A proline in a loop is the most distinctive residue of this binding site. Its side chain closes into a stiff ring and its backbone has no N-H to donate, so a partner must meet it with fitting contacts or hydrogen-bond to its carbonyl. Around it the target offers a short loop with small and greasy residues, then long helices that mix greasy patches with charged ones. The target is a DinB family protein from Nocardiaceae, and the binder is a minibinder of 71 residues. Structures and gains or losses in binding alike are computed, by a model that scores predicted interfaces, and none is measured.

The target sequence is: MVSVADESLAAIQAILSDMTAEQANRVPDLPGANSPYAIGAHCVGMADYWGGSLIAGLRIPRDRDSEFRAHGDPQQLCAELTRIRNELPQHVAIALTEGVRDRTPAGTTRGDTARTASATWMLLHIVRELSQHLGQLEIIRDVLSTDR

The starting binder is: SLYDIFKDLSPEDLELFRRHPAIVFYIFAKKFGGELGIPRSSSLTPEEREVLAAFLRRNPEKSRALFGIDD

In silico complex, binder last:
């Protein structure tokens, strides 16, 4: 579980680190697509919510909607992804030994799930989200590379 | 889901995927690769990337299903 999430985070980092700021902040001309930077910002916010706030009890503020408007330096975003990768083993350890430390619904569109889901479900949700967003990012990268 | 991307295809889009099966596998690998342990090395030629981009632009609900973000 930790290795699968970490592999996805590493691959997301690699894609973002190879982009210019212009590429990372470009919204593709495809319905529903987000910029690579916004996808990465969402990965950070999602992991901070489910792993940091709920499992680890850290009460990290989150403005989910702002993630989809986010723009900035992809190298700074990669530093945030490195932080998430470094924290992940502790979040897994807490989940397996204690469960969920705080069940606040603030910061998610899945409030009922935040109140009731197991720590194991939250870890699997993080893995699923990271894998799906990696796939979206790979498709966007490939479409943008065609524009060259 | 994958069903939401491939259901109710026009005859043109069905024939397009019949001619370009690599695109179908690519979408499957990118959508589910991490969950199912499928290799992520799948890639498309520049032509196949243009075909995929055009398909998504013609089918905005399928594009939104592919790029949807959960929480």
């Amino acid at each position: 579980m930790v290795s699968v999430a970490d592999e996805s985070l590493a691959a997301i980092q690699a894609i973002l680190s190879d982009m210019t700021a212009e590429q990372a902040n470009r919204v593709p001309d495809l319905p529903g697509a987000n910029s690579p930077y916004a996808i990465g910002a969402h990965c950070v916010g999602m992991a901070d919510y489910w792993g940091g706030s709920l499992i680890a009890g850290l009460r990290i503020p989150r403005d989910r909607d702002s993630e989809f408007r986010a723009h900035g330096d992809p190298q700074q975003l990669c530093a945030e992804l490195t932080r998430i990768r470094n924290e992940l083993p502790q979040h897994v350890a807490i989940a397996l030994t204690e469960g969920v430390r705080d069940r606040t619904p603030a910061g998610t569109t899945r409030g009922d799930t935040a109140r009731t889901a197991s720590a194991t479900w939250m870890l699997l949700h993080i893995v699923r989200e990271l894998s799906q967003h990696l796939g979206q990012l790979e498709i966007i990268r490939d479409v943008l590379s065609t524009d060259r | 889901s994958l069903y939401d991307i491939f259901k109710d295809l026009s005859p043109e889009d069905l024939e397009l995927f019949r001619r370009h099966p690599a695109i179908v596998f690519y979408i499957f690998a990118k959508k589910f690769g991490g969950e199912l342990g499928i290799p992520r090395s799948s890639s498309l030629t520049p032509e196949e990337r243009e075909v995929l981009a055009a398909f998504l632009r013609r089918n905005p609900e399928k594009s939104r299903a592919l790029f949807g973000i959960d929480d």

The proline is the target's Pro31, flanked by Leu30, Gly32 and Ala33. In the starting model the binder's fifth helix covers this loop, with Ser63 and Arg64 against Pro31 and Phe67 reaching Leu30 and Ala33. The third helix and the loop after it face the target's helical stretch from Gln132 to Asp142. Each round below tests one mutation or a pair on the incumbent, the best design so far.

The first round changes arginine 64 to leucine, on the binder's fifth helix. The mutant is predicted to bind about as well as the starting design, which stays the incumbent. Arg64 lies against the target's Pro31, and Leu64 does the same. A likely reason for the level result is that Pro31 offers no charge to pair with, so a greasy side chain serves as well as a charged one. Elsewhere, the binder's Arg57 loses its salt bridge with the target's Asp29.

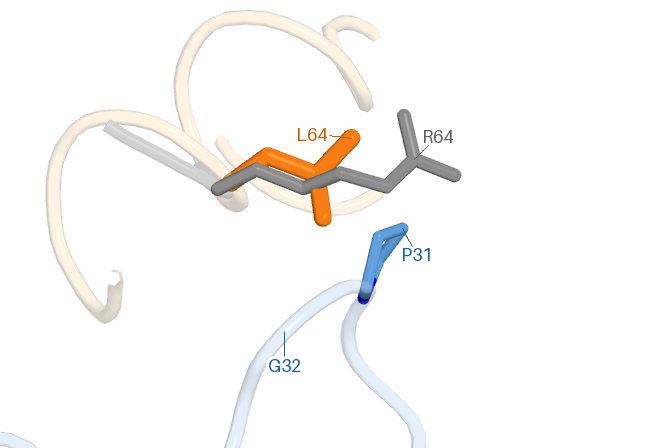
Arginine 64 to leucine on the binder, with the old side chain in gray, the new one in orange and the target's Pro31 and Gly32 in blue. In every panel, a dashed line is a polar contact in that particular model; only those that persist from model to model count as bonds in the text.

The next round pairs lysine 30 to valine, on the third helix, with leucine 66 to phenylalanine, on the fifth. The double mutant is predicted to bind better and becomes the incumbent. Lys30 has a salt bridge with the target's Glu138 but also sits near the like charge of Arg141; Val30 gives up both and rests against Gln132 and Gly135. Phe66 keeps the backbone hydrogen bond to Gln136 and the contact with Ile139, and adds contact with the Gln136 side chain. The larger aromatic surface may help, but the two mutations are not separated here. Nearby, the binder's Tyr26 exchanges a hydrogen bond to Asp142 for others to Glu138 and the backbone of Gly135.

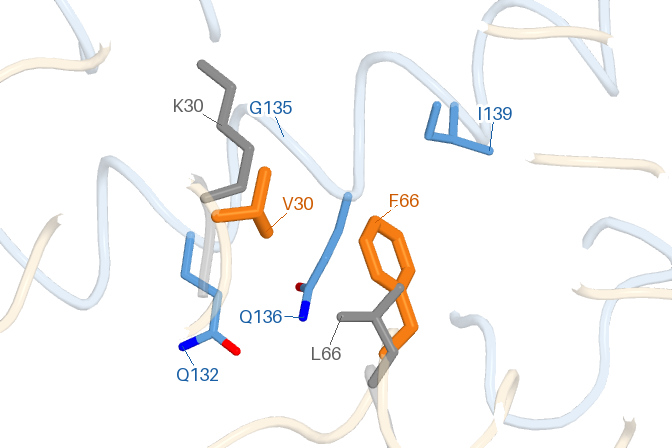
Lysine 30 to valine and leucine 66 to phenylalanine, the old binder laid onto the new pose, with the target's Gln132, Gly135, Gln136 and Ile139.

Arginine 64 to leucine returns, now joined by arginine 40 to methionine in the loop after the third helix. By the score the pair is neither superior nor inferior, and the incumbent stays. Leu64 repeats what Arg64 does, touching Pro31 and sharing a backbone hydrogen bond with it. Arg40 rests on the target's Leu134, whereas Met40 has no lasting contact. That loss seems to cost little, perhaps because Arg40 has no salt bridge in this incumbent's model.

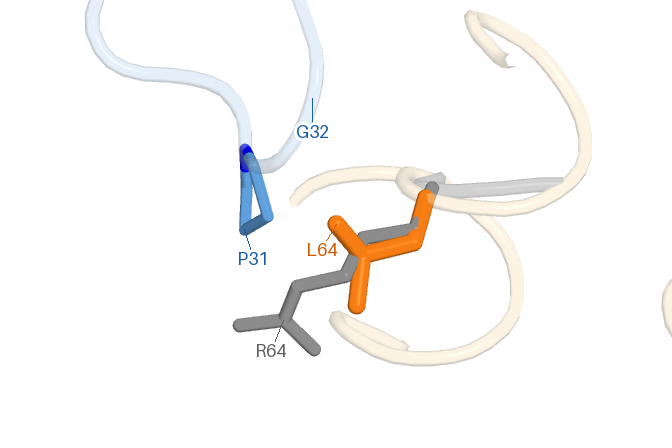
Arginine 64 to leucine, shown from the double mutant, with the target's Pro31 and Gly32.

Arginine 40 to methionine is then tried alone. It is expected to leave affinity about where it was, so the incumbent is unchanged. Arg40 touches Leu134; Met40 touches the target's Ser131 instead. One modest contact replaces another, which is probably why little changes.

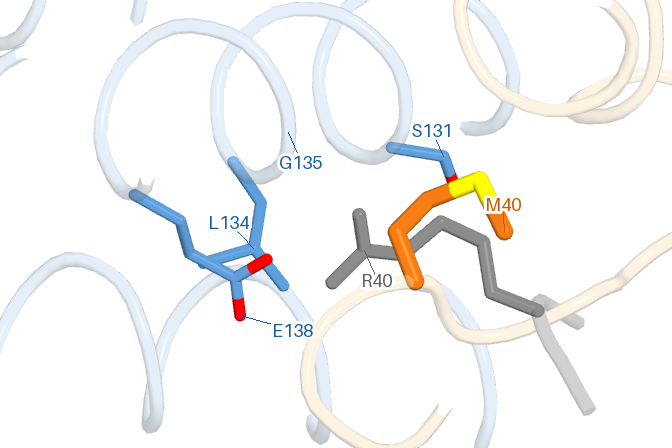
Arginine 40 to methionine, with the target's Ser131, Leu134, Gly135 and Glu138.

The same loop is the setting for glycine 37 to leucine. This mutant is expected to be neither a stronger nor a weaker binder, and the incumbent holds. Gly37 only grazes the target's Val4, while Leu37 reaches Leu124, a greasy match. Yet the binder's Asp70 loses a salt bridge with Arg128 in the same model, which may offset the gain.

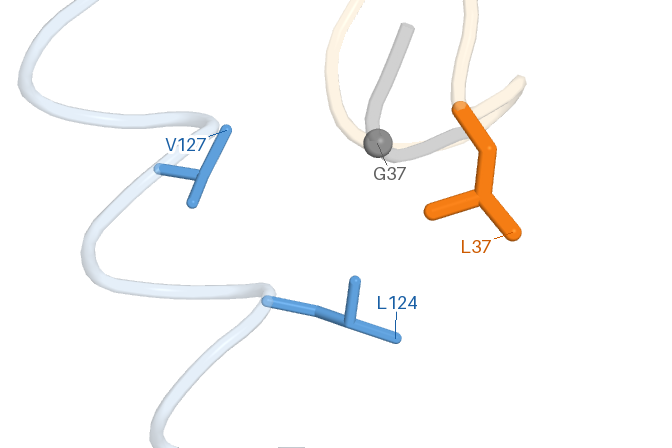
Glycine 37 to leucine, with the target's Leu124 and Val127.

Serine 63 to glutamine moves back to the fifth helix and the proline loop. It is predicted to bind far worse, and the incumbent remains. The side chain of Ser63 hydrogen-bonds to the backbone of Pro31 while resting against that residue. For Gln63 the model finds no placement it can trust, so its contacts cannot be read. The longer side chain probably does not fit where the small serine does.

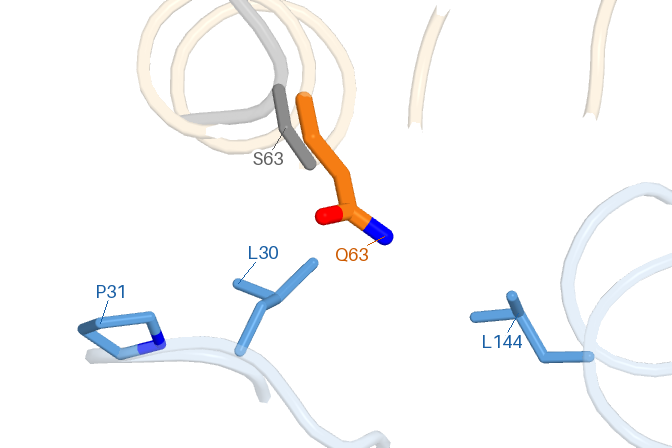
Serine 63 to glutamine, with the target's Leu30, Pro31 and Leu144.

Tyrosine 26 to histidine alters an aromatic residue on the third helix. The mutant is expected to be a weaker binder, and the incumbent is kept. Tyr26 hydrogen-bonds to the backbone of Gly135 and to Glu138, and lies against Ile139. His26 keeps the bond to Gly135 and touches that residue, but loses the other two partners. The smaller, more polar ring is likely a poorer match for the greasy Ile139.

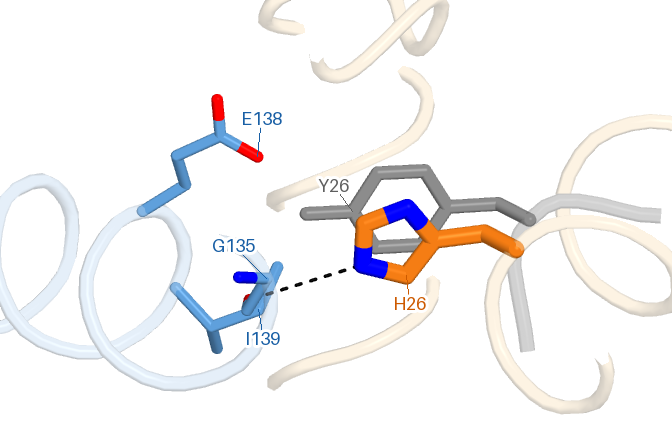
Tyrosine 26 to histidine, with the target's Gly135, Glu138 and Ile139.

Proline 39 to methionine, in the loop after that helix, is predicted to bind about equally well. The incumbent carries on. Pro39 has no steady partner on the target, and Met39 gains contact with Val4. Against this, the binder's Asp71 loses a salt bridge with Arg62. One greasy contact on a small valine is perhaps too little to shift the balance.

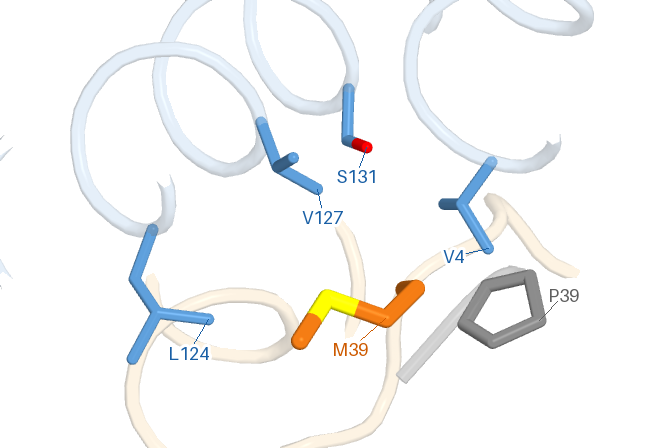
Proline 39 to methionine, with the target's Val4, Leu124, Val127 and Ser131.

Arginine 49 to leucine, on the fourth helix, is inferior by the score, and the incumbent stands. Arg49 forms a salt bridge with the target's Asp142 and touches Ile139, although the like charge of Arg141 is close. Leu49 still touches Ile139 and Asp142, but it carries no charge. The lost salt bridge is the plainest explanation, since the greasy contact survives.

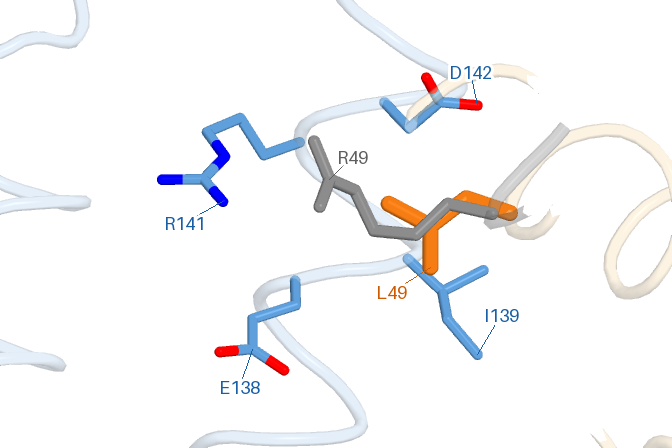
Arginine 49 to leucine, with the target's Glu138, Ile139, Arg141 and Asp142.

Isoleucine 69 to arginine, in the binder's C-terminal tail, is expected neither to enhance nor to reduce affinity noticeably. The incumbent does not change. Ile69 sits among the target's His42, Phe68 and His133. Arg69 keeps only Phe68 of these and adds a hydrogen bond to Asn34. A polar contact gained for greasy contact lost would fit the even result.

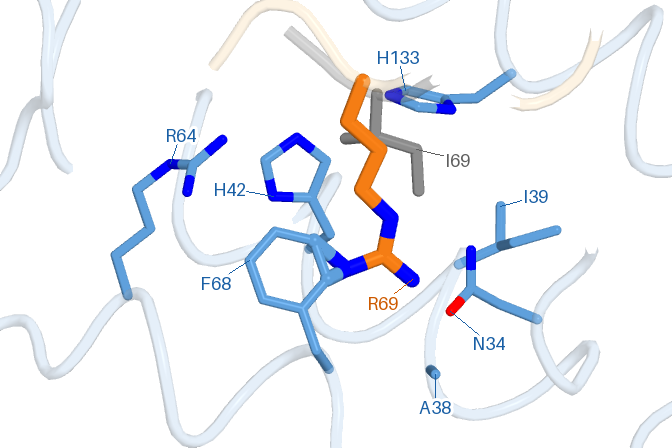
Isoleucine 69 to arginine, with the target's Asn34, Ala38, Ile39, His42, Arg64, Phe68 and His133.

Serine 63 is changed again, this time to lysine. The prediction is a far weaker binder, and the incumbent is retained. The serine's hydrogen bond to the backbone of Pro31 is again at stake, and again the model gives the new side chain no reliable position. Glutamine is neutral and lysine charged, so their shared length is the likelier problem.

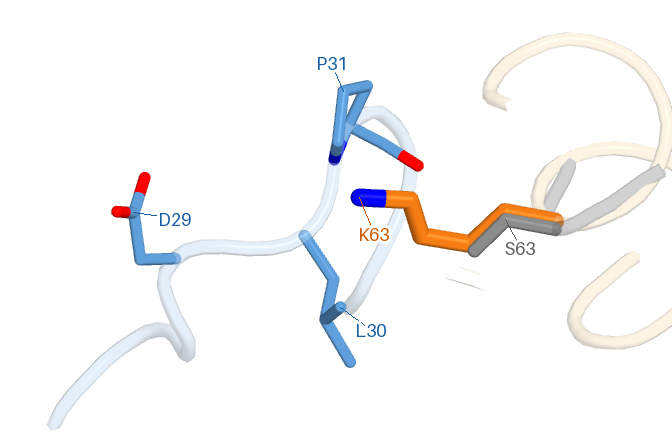
Serine 63 to lysine, with the target's Asp29, Leu30 and Pro31.

Serine 41 to alanine removes a hydroxyl from the loop between the third and fourth helices. This version is predicted to bind better and is the new incumbent. Ser41 has no steady contact, while Ala41 settles against the target's Glu138. Losing a polar group that had no partner may help, though one small contact hardly accounts for the gain. Around it, Ile38 gains contact with Val4 and Glu7, while Tyr26 gains contact with Gly135 but loses its hydrogen bond to Glu138.

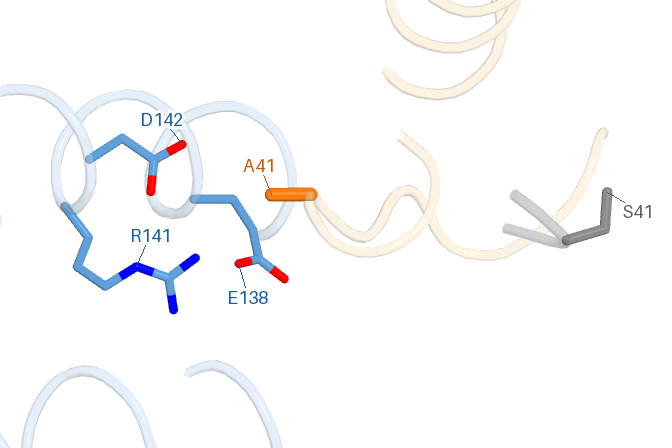
Serine 41 to alanine, the old binder laid onto the new pose, with the target's Glu138, Arg141 and Asp142.

Valine 30 to histidine is next combined with phenylalanine 67 to threonine, on the fifth helix. The pair is predicted to bind far worse, leaving the incumbent in place. His30 touches Gln132 and Gly135, just as Val30 does. Phe67 fills a greasy setting of Leu30, Gly32, Ala33, Gln136 and Ile140; Thr67 keeps only Ala33 and adds a hydrogen bond to the backbone of Gly32. The lost aromatic bulk is a probable cause, though the histidine may contribute.

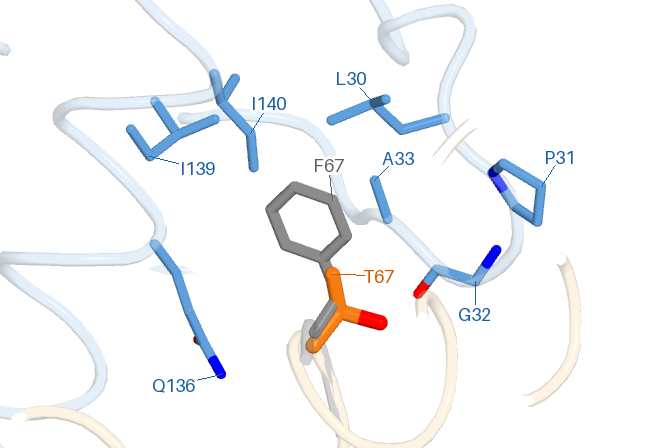
Phenylalanine 67 to threonine, shown from the double mutant, with the target's Leu30, Pro31, Gly32, Ala33, Gln136, Ile139 and Ile140.

Valine 30 to histidine is also paired with phenylalanine 67 to asparagine. Affinity is again expected to fall greatly, and the incumbent stays. His30 now hydrogen-bonds to Ser131 and touches Leu134 and Gly135. Asn67 touches only Ala33, while its backbone hydrogen-bonds to Gln136. A small polar side chain in place of the phenylalanine is again the likely weakness, but both pairs share the histidine, so its part remains open.

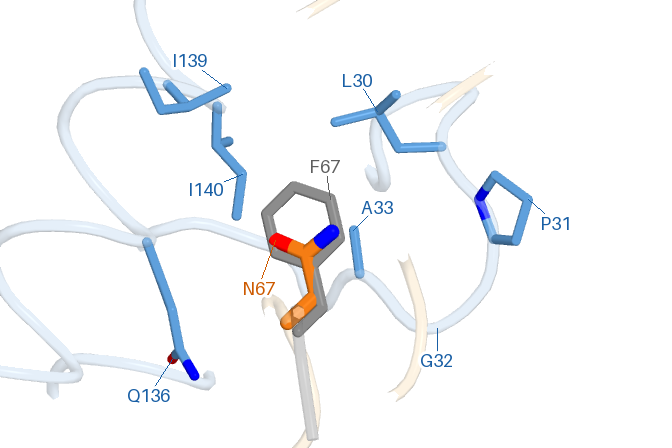
Phenylalanine 67 to asparagine, shown from the double mutant, with the target's Leu30, Pro31, Gly32, Ala33, Gln136, Ile139 and Ile140.

Tyrosine 26 to tryptophan comes together with arginine 49 to glutamate. The double mutant is far inferior by the score, and the incumbent is unchanged. Trp26 still touches Gly135 and Ile139 but loses the tyrosine's hydrogen bond to the backbone of Gly135. Glu49 forms a salt bridge with Arg141, yet stands near the like charge of Asp142, where Arg49 had a salt bridge. The reversed charge probably hurts, but the pair does not show how much each mutation costs.

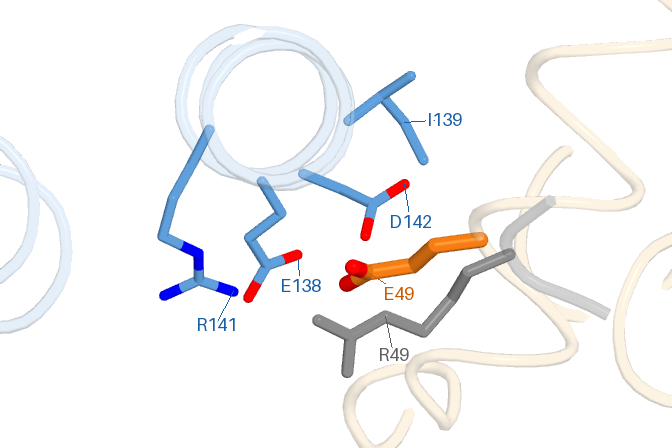
Arginine 49 to glutamate, shown from the double mutant, with the target's Glu138, Ile139, Arg141 and Asp142.

Glycine 68 to arginine lies just after the fifth helix. It is expected to enhance affinity, and the mutant becomes the incumbent. The direct contacts do not explain this: the backbone of residue 68 hydrogen-bonds to Gln136 before and after, and the new side chain touches nothing on the target. In the tail beside it, the backbones of Ile69 and Asp71 gain hydrogen bonds to Arg64 of the target, while Asp71 loses a salt bridge with Arg62.

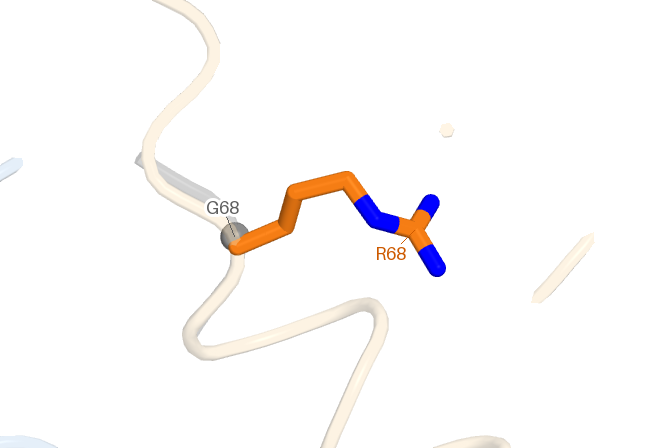
Glycine 68 to arginine, with no target residue close enough to be drawn.

Arginine 40 to methionine and arginine 64 to leucine are combined once more, on this changed background. The pair is now predicted to bind worse, and the incumbent is kept. Arg40 here has a salt bridge with Glu138 as well as contact with Leu134; Met40 has only Ser131. Leu64 still touches Pro31 but loses the shared backbone hydrogen bond. The missing salt bridge is a plausible cause, though the two mutations are not separated on this background.

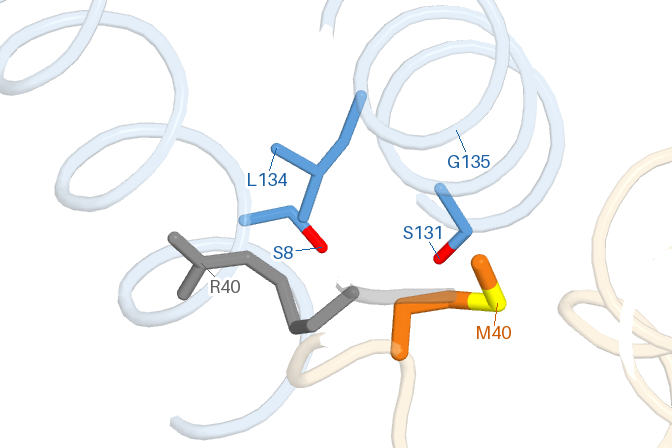
Arginine 40 to methionine, shown from the double mutant with the old binder laid onto the new pose, and the target's Ser8, Ser131, Leu134 and Gly135.

The best design overall is therefore the one that carries valine 30, phenylalanine 66, alanine 41 and arginine 68. It is predicted to bind far better than the starting binder.

The final binder is: SLYDIFKDLSPEDLELFRRHPAIVFYIFAVKFGGELGIPRASSLTPEEREVLAAFLRRNPEKSRAFFRIDD

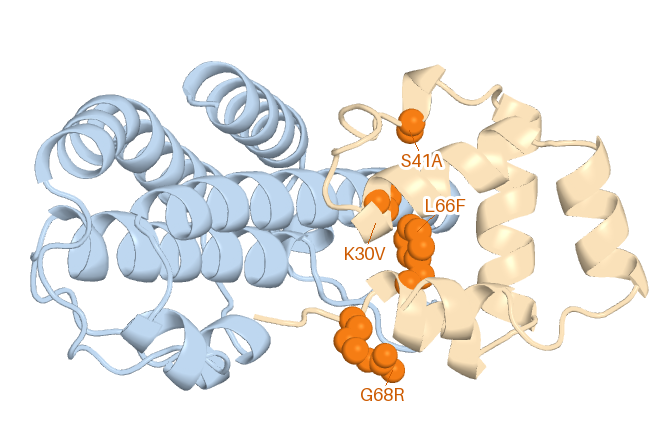
The whole final complex, with the target in pale blue, the binder in pale orange and the side chains that differ from the start as orange spheres.

What this target wants, as far as the predictions go, starts at the proline loop. At position 63 they favor a small serine that can hydrogen-bond to the backbone of Pro31, and they count strongly against the longer glutamine and lysine. Position 67 appears to need a large greasy aromatic for Leu30, Ala33 and Ile140; small polar replacements coincide with heavy losses, though always beside histidine 30.

On the helical side, tyrosine suits position 26 because it combines a hydrogen bond to Gly135 with contact on Ile139. Histidine gives up the second, and tryptophan, tested only beside another mutation, gives up the first. Position 49 favors a positive charge opposite Asp142: neutral leucine is worse, and glutamate is best avoided, with the caution that it was tested in a pair. Valine 30 and phenylalanine 66 are favored together, without showing which matters more. Alanine is preferred to serine at position 41, and arginine to glycine at 68, the latter for no reason visible in its contacts.

Other positions are more forgiving. Leucine at 37, methionine at 39 and arginine at 69 change little. Leucine at 64 and methionine at 40 are each tolerated alone in the backgrounds tried, but together they cost affinity in the later one, so keeping both arginines is the safer choice there. Overall, the predictions favor greasy bulk where the target is greasy, a small side chain against Pro31, and positive charge facing Asp142.